The starting design is a 92-residue minibinder that lays its second and third helices across the strands of a bacterial cupin type-2 domain-containing protein.

Target: MGDTSVKKVESRHSPKGEMGQKYLASGVRLSMRLWEDEPPGEPAPATARDYETVGFVLKGRAELHLEGQVILLNPGDSWLVPRGSSHTYKVLETFSAVEATSPPAAVHGRDEGKDAGTKPPAKA

Starting binder: GFMRRMEEIRQEYRPRFVAIAVEGGMSRKRARRMFERMFNAFAVLAMSMMAEAESPKEEREVEDALELMMAAMVGALQDMKDKGNFIFNDNS

Backbone model:
Amino acid sequence: MGDTSVKKVESRHSPKGEMGQKYLASGVRLSMRLWEDEPPGEPAPATARDYETVGFVLKGRAELHLEGQVILLNPGDSWLVPRGSSHTYKVLETFSAVEATSPPAAVHGRDEGKDAGTKPPAKA
Amino acid sequence: GFMRRMEEIRQEYRPRFVAIAVEGGMSRKRARRMFERMFNAFAVLAMSMMAEAESPKEEREVEDALELMMAAMVGALQDMKDKGNFIFNDNS
């Protein structure tokens, strides 16, 4: 029932999340977040999450710093952050992307990360 | 099975995604290529979730999750197009 209303959950006045994202979807098995025009900046301290993330770049450029590697993300690129891997992002050009996480970040990973960098500049 | 369901979802959402991208100024060829890259990326996540599914109910939840990802992406793309904040500006 809730699934079919996903494309109407977007709102200019939607509740802001800790990462400044627009809500896209949340279900039993995954959640999705939107990076909307994240400005260039320094990366947050690296973190490891208890979920796997797949992202897809819509606009801009960023570096994914993953387990000591630096991977450039351009529009049309996708990326994978394995569960438990140390990572962070450095936005190079105003960056928009969509992420899906499994299990849902809001149920588990977001709660565990509340105290550590709840302000979401680089969303690691 | 799951592969068949994935193909059904691909066929359902590809034209919707492509239409939005083209309306935003992207060539149809590029829009199709972008959809396939995006779909394949999220399908990887769905396959990872399927490997952990332990029942027919959980398998259906994974199938529903893939469809949710596609529906959410189409909605997000539409919203970005409506706001003029989209990847469709002619920048190859």

The binder's Phe42, Leu45 and Met69 cover a largely nonpolar surface that includes target Leu30, Met32, Val54, Phe56 and Ala100. Around it, binder Arg37, Glu61 and Lys83 form salt bridges with target Asp77, Arg29 and Glu36, respectively. All structures and binding outcomes here are computed predictions, not measurements.

## Variant 1

Problem: What does A72V, a small enlargement in binder helix 3, do?

Solution: Predicted binding is about the same. Valine keeps alanine's contact with target Met32 and also reaches target Leu24, but the extra contact brings no clear benefit. The mutation is not kept.

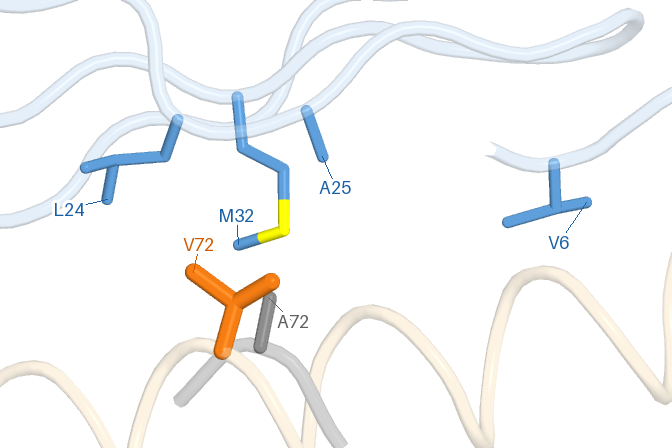
A72V near target Leu24 and Met32, with the old side chain gray, the new one orange and target residues blue. Only one of the repeated predictions is pictured each time, with dashes for its possible hydrogen bonds; a bond that most other predictions lack is treated as absent in the text.

## Variant 2

Problem: How does A41T/M49W, in helix 2, compare with the start?

Solution: The two perform alike in silico. Thr41 rests against target Ser78, and Trp49 meets the same target residues as methionine: Arg29, Leu30 and Ser102. Gains and losses elsewhere may cancel, and neither mutation is retained.

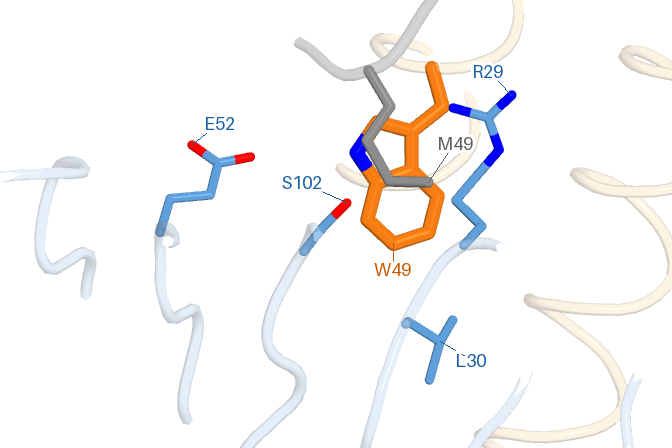
M49W beside target Arg29, Leu30, Glu52 and Ser102.

## Variant 3

Problem: What follows from E61A/M69K in helix 3?

Solution: This variant is far less likely to bind, by the model. No reliable pose emerges, so only the old contacts offer clues. Alanine cannot form Glu61's salt bridge to target Arg29, and lysine would bring a charge to the nonpolar site that Met69 occupied. Either or both could be responsible.

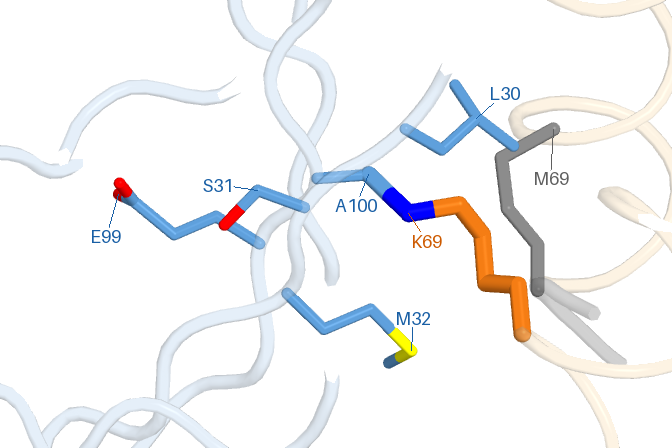
M69K with target Leu30, Met32 and Ala100.

## Variant 4

Problem: How does the same helix respond to E61D/L68Q?

Solution: The variant underperforms the start in silico. The shorter Asp61 still touches target Arg29 but loses the salt bridge and the contact with target Val28. Gln68 gives up leucine's packing against target Ala25. The two effects cannot be separated.

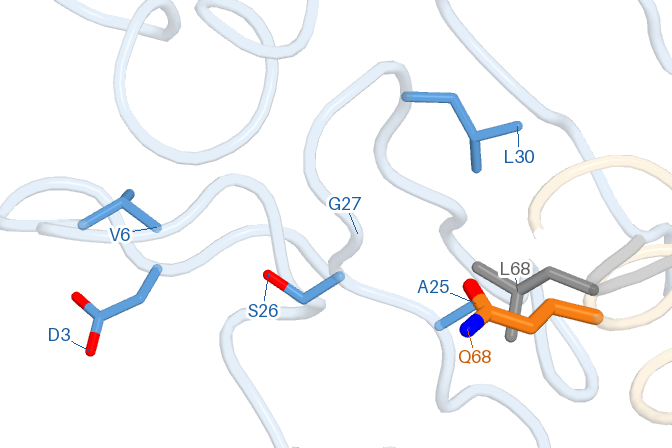
L68Q near target Ala25, Ser26 and Leu30.

## Variant 5

Problem: What happens when M80Y places an aromatic ring late in helix 3?

Solution: Binding is predicted to be weaker. Tyrosine keeps methionine's contact with target Leu58 and adds a hydrogen bond to target Ser96, but the binder shifts. Accommodating the rigid ring may cost more than the bond returns.

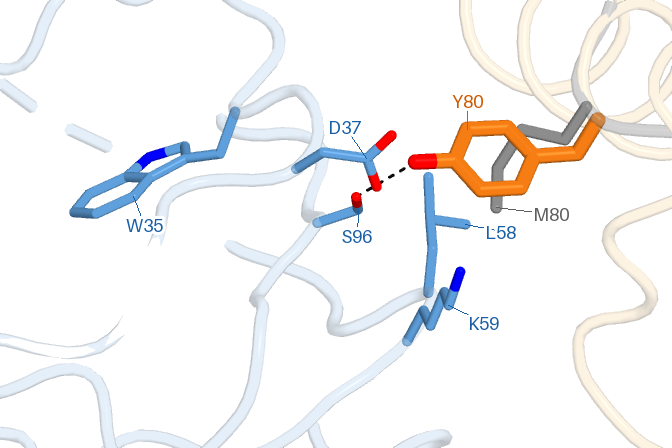
M80Y near target Leu58 and Ser96, with the old binder overlaid on the new pose.

## Variant 6

Problem: What is the effect of M38E in helix 2?

Solution: The model rates binding as less likely. Both side chains lie against target Phe56, but glutamate is probably a poorer partner for that ring, since shielding a carboxylate from water is costly.

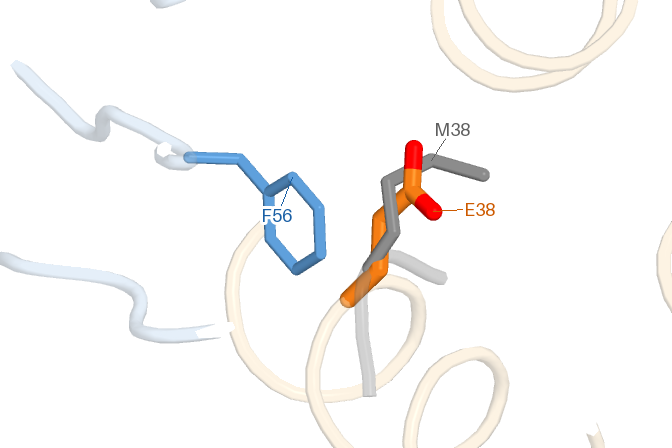
M38E beside target Phe56.

## Variant 7

Problem: How does A76V/D79N, in helix 3, fare?

Solution: It outperforms the start in silico and becomes the best design so far. Ala76 only grazed target Leu24, whereas valine nestles against target Leu24, Leu34 and Val98. Asn79 removes a negative charge close to target Glu36. Fuller packing and reduced repulsion are both plausible causes, and both mutations carry forward.

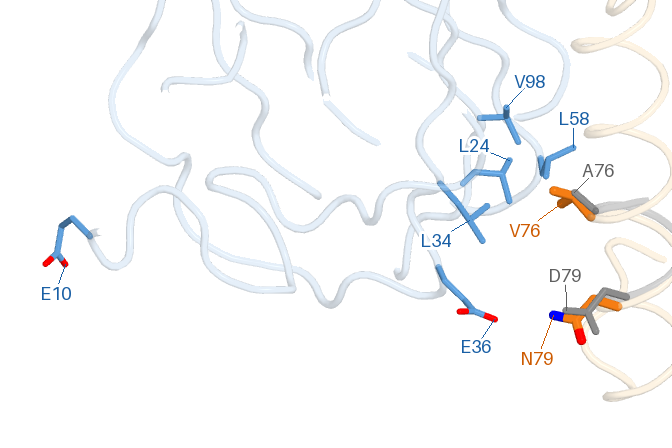
A76V/D79N among target Leu24, Leu34, Glu36 and Val98.

## Variant 8

Problem: On this new background, what does the charge reversal E61R do?

Solution: The variant is predicted to bind far more weakly. Arginine still touches target Arg29, but a salt bridge gives way to two positive side chains that probably repel. Binder Val76 also loses contact with target Leu34.

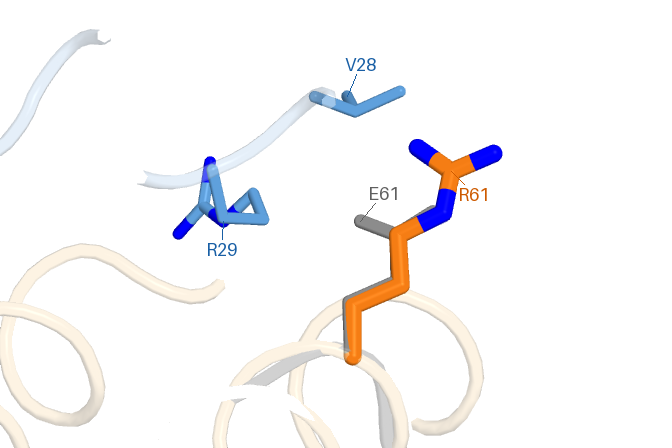
E61R by target Val28 and Arg29, with the old binder overlaid on the new pose.

## Variant 9

Problem: How does A72V behave with Val76 one helical turn away?

Solution: Predicted binding is again essentially unchanged, so Ala72 stays. Val72 adds target Leu24, while Val76 loses target Leu24 and Leu34, suggesting that the valines compete for one patch. Binder Phe88 also replaces binder Ile87 against target Leu58.

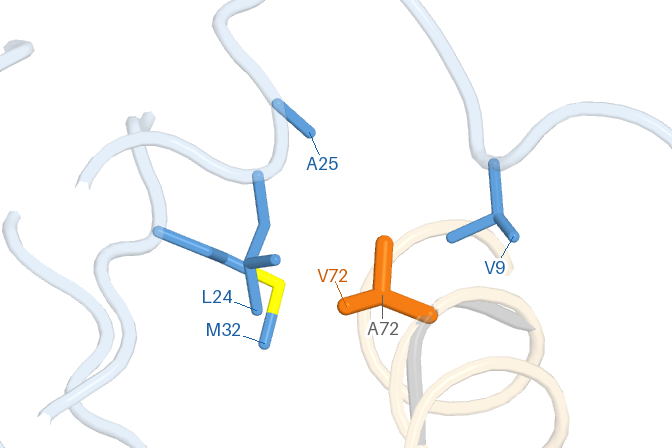
A72V near target Leu24 and Met32, with the old binder overlaid on the new pose.

## Variant 10

Problem: What comes of A65Y in helix 3?

Solution: It underperforms the best design so far by a wide margin in silico. Tyrosine retains alanine's contact with target Leu30 and hydrogen-bonds to the backbone of target Val28 and Arg29. However, binder Glu61 loses packing against target Arg29, as does binder Met69 against target Ala100. The large ring seems to unsettle its neighbours.

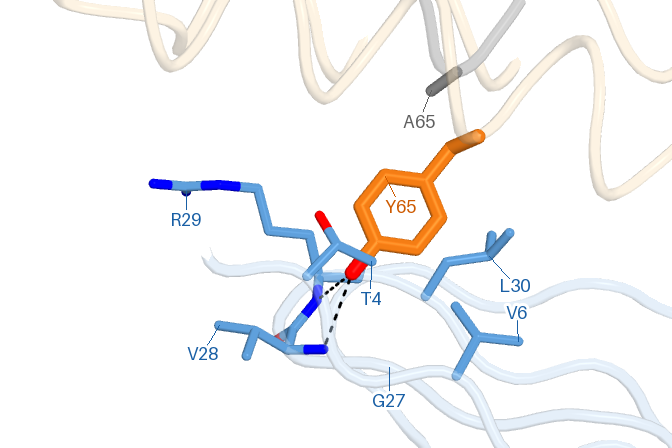
A65Y beside target Gly27, Val28, Arg29 and Leu30.

## Variant 11

Problem: F42M/S48F removes one ring from helix 2 and adds another. What results?

Solution: Binding becomes less likely, by the model. Phe42 spanned target Val54, Phe56, Val98 and Ala100, of which methionine reaches only Val54. Phe48 meets target Leu80 but forfeits serine's hydrogen bond to target Glu52. Either loss could matter.

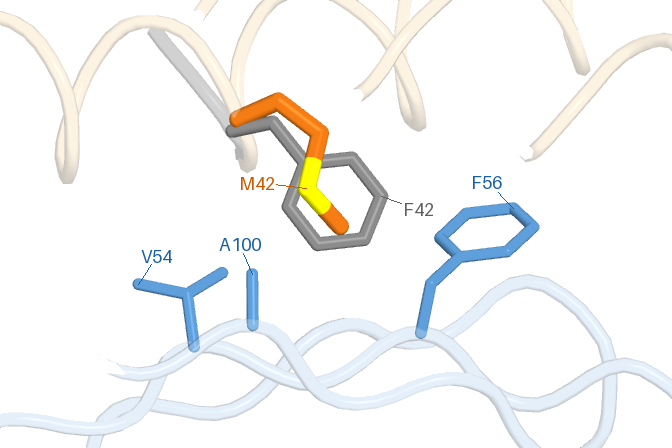
F42M over target Val54, Phe56 and Ala100, with the old binder overlaid on the new pose.

## Variant 12

Problem: What does R37M/E61K, spanning helices 2 and 3, do?

Solution: Much weaker binding is predicted. Met37 still touches target Gly76 but lacks arginine's hydrogen bond to that backbone and its salt bridge to target Asp77. Lys61 finds no lasting partner, perhaps because target Arg29 repels it. Two salt bridges vanish together, so their individual costs are unknown.

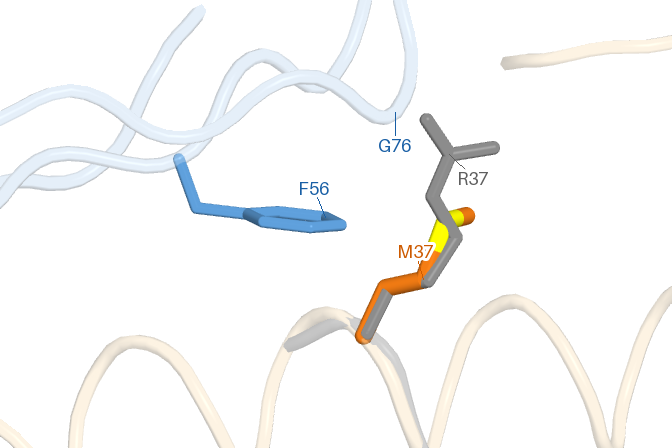
R37M near target Phe56 and Gly76, with the old binder overlaid on the new pose.

## Variant 13

Problem: How does M69L, a nonpolar exchange in helix 3, turn out?

Solution: It underperforms in silico. Like methionine, leucine contacts target Leu30, Met32 and Ala100, so the local contacts do not explain the result. Binder Ser48 loses its hydrogen bond to target Glu52, possibly because the branched side chain seats the binder differently.

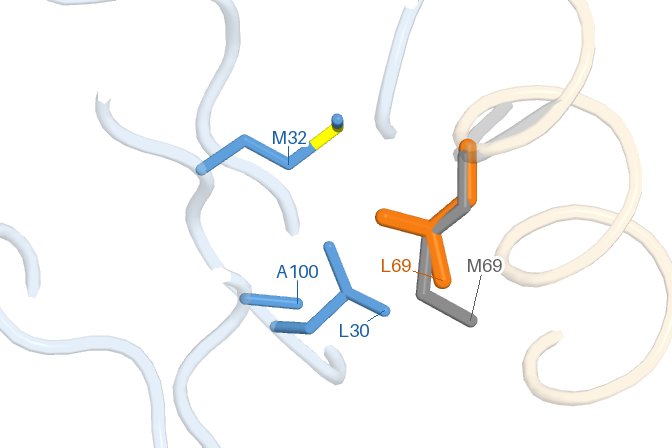
M69L among target Leu30, Met32 and Ala100, with the old binder overlaid on the new pose.

## Variant 14

Problem: What about V62Y, early in helix 3?

Solution: The variant is predicted to bind more weakly. Tyrosine leans on target Arg29, which valine only brushed, while the hydrogen bond from binder Ser48 to target Glu52 disappears. Added bulk here may disturb the fit elsewhere.

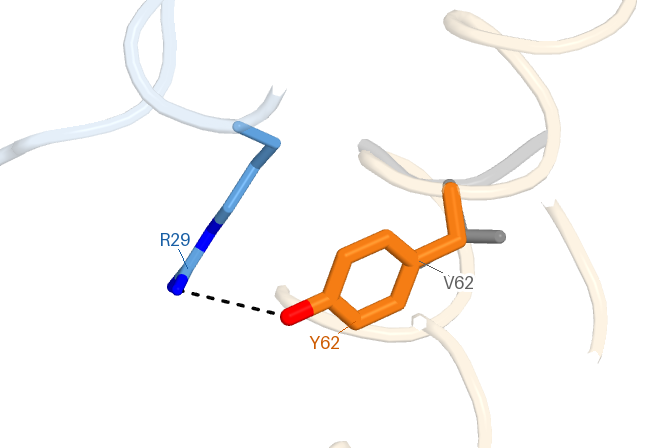
V62Y beside target Arg29, with the old binder overlaid on the new pose.

## Variant 15

Problem: What happens when E61Y replaces the acid with an aromatic residue?

Solution: By the model, binding is far less likely. Tyrosine still contacts target Val28 and Arg29 and hydrogen-bonds to their backbone. Those bonds apparently cannot replace glutamate's pairing with the charged end of the arginine.

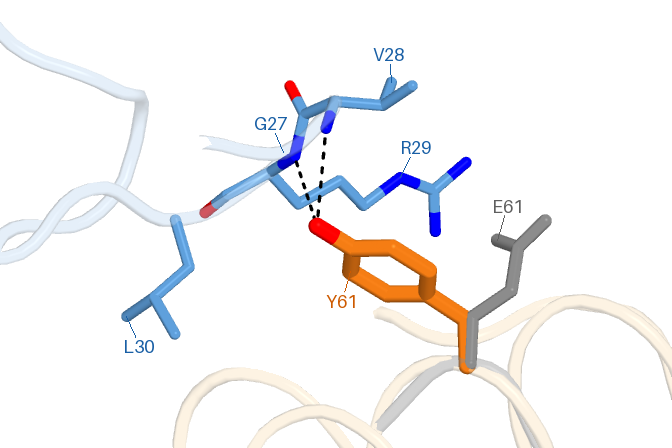
E61Y near target Val28 and Arg29, with the old binder overlaid on the new pose.

## Variant 16

Problem: How does A65T/A72G, changing two alanines in helix 3, compare?

Solution: It underperforms heavily in silico. Thr65 still meets target Leu30, but Gly72 loses target Met32, and binder Ser48, Met49 and Glu61 each lose a contact. Threonine and glycine both favor helices less than alanine does, so either may also destabilize the binder.

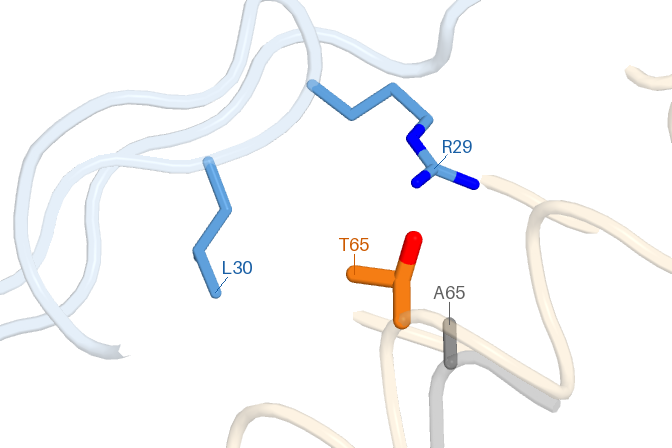
A65T beside target Arg29 and Leu30.

## Variant 17

Problem: What does E61Q, turning the acid into an amide, do?

Solution: Predicted binding holds roughly level, and Glu61 stays. Glutamine preserves the packing against target Val28 and Arg29, with a hydrogen bond to Arg29 in place of the salt bridge. Binder Arg37 loses its bonds to target Gly76 and Asp77 without evident net cost. Length and a suitable polar tip appear to matter more at position 61 than negative charge.

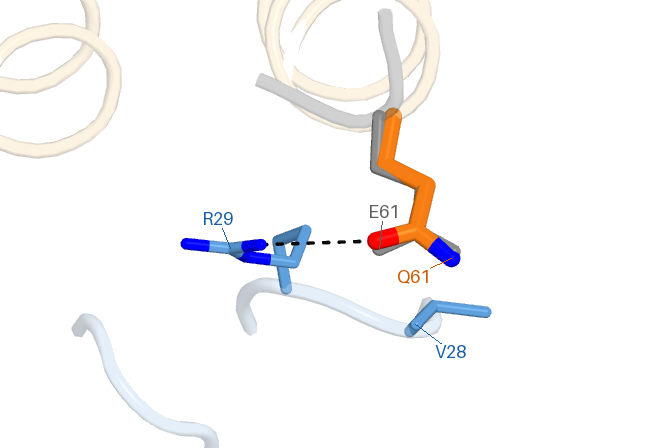
E61Q next to target Val28 and Arg29.

## Variant 18

Problem: What is the effect of N85D, in the loop after helix 3?

Solution: The variant is predicted to bind more tightly, and the mutation is kept. Asparagine hydrogen-bonded to target Asp37 and Lys59, whereas aspartate forms a salt bridge with that lysine. The attraction presumably outweighs repulsion from target Asp37 nearby.

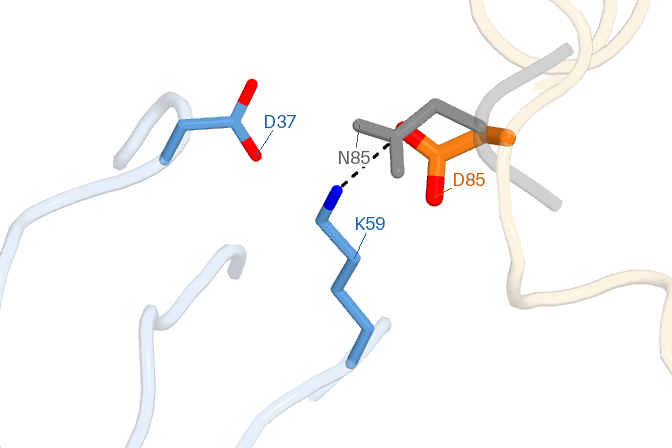
N85D by target Asp37 and Lys59, with the old binder overlaid on the new pose.

## What the target wants

The best design overall carries A76V/D79N/N85D. It far outperforms the start in silico, and its interface is modelled with confidence.

Final binder: GFMRRMEEIRQEYRPRFVAIAVEGGMSRKRARRMFERMFNAFAVLAMSMMAEAESPKEEREVEDALELMMAAMVGVLQNMKDKGDFIFNDNS

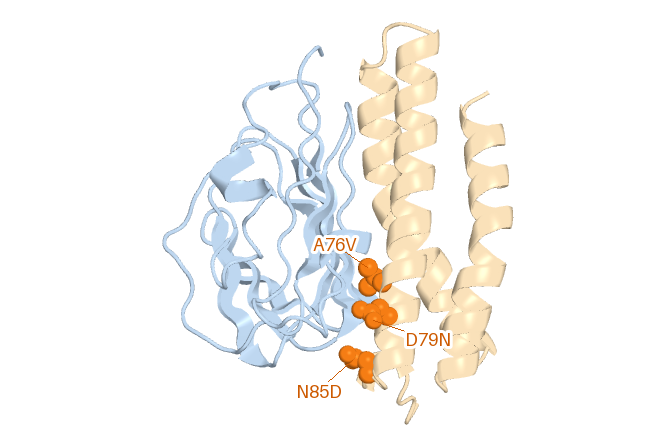
The whole complex, with the target pale blue, the binder pale orange and the A76V/D79N/N85D side chains as orange spheres.

The predictions favor a nonpolar core over the target's strands: binder Met38 against target Phe56, Phe42 and Leu45 over target Val54 and Ala100, and flexible methionines at binder positions 69 and 80. Alanine suits binder position 65, and position 72 accepts alanine or valine. Nonpolar Val76 and neutral Asn79 are favored as a pair, and in the final model both touch target Tyr23.

Around that core, the predictions favor glutamate or glutamine at binder position 61 for target Arg29, and aspartate at 85 for target Lys59. Binder Arg37 and Ser48 supply polar contacts to target Asp77 and Glu52, though neither is mutated alone.

They disfavor a positive charge at binder position 61, charges within the nonpolar core, and tyrosine at 61, 62, 65 or 80. Each of those tyrosines makes new contacts yet lowers predicted binding, so a new contact is best judged together with what it displaces.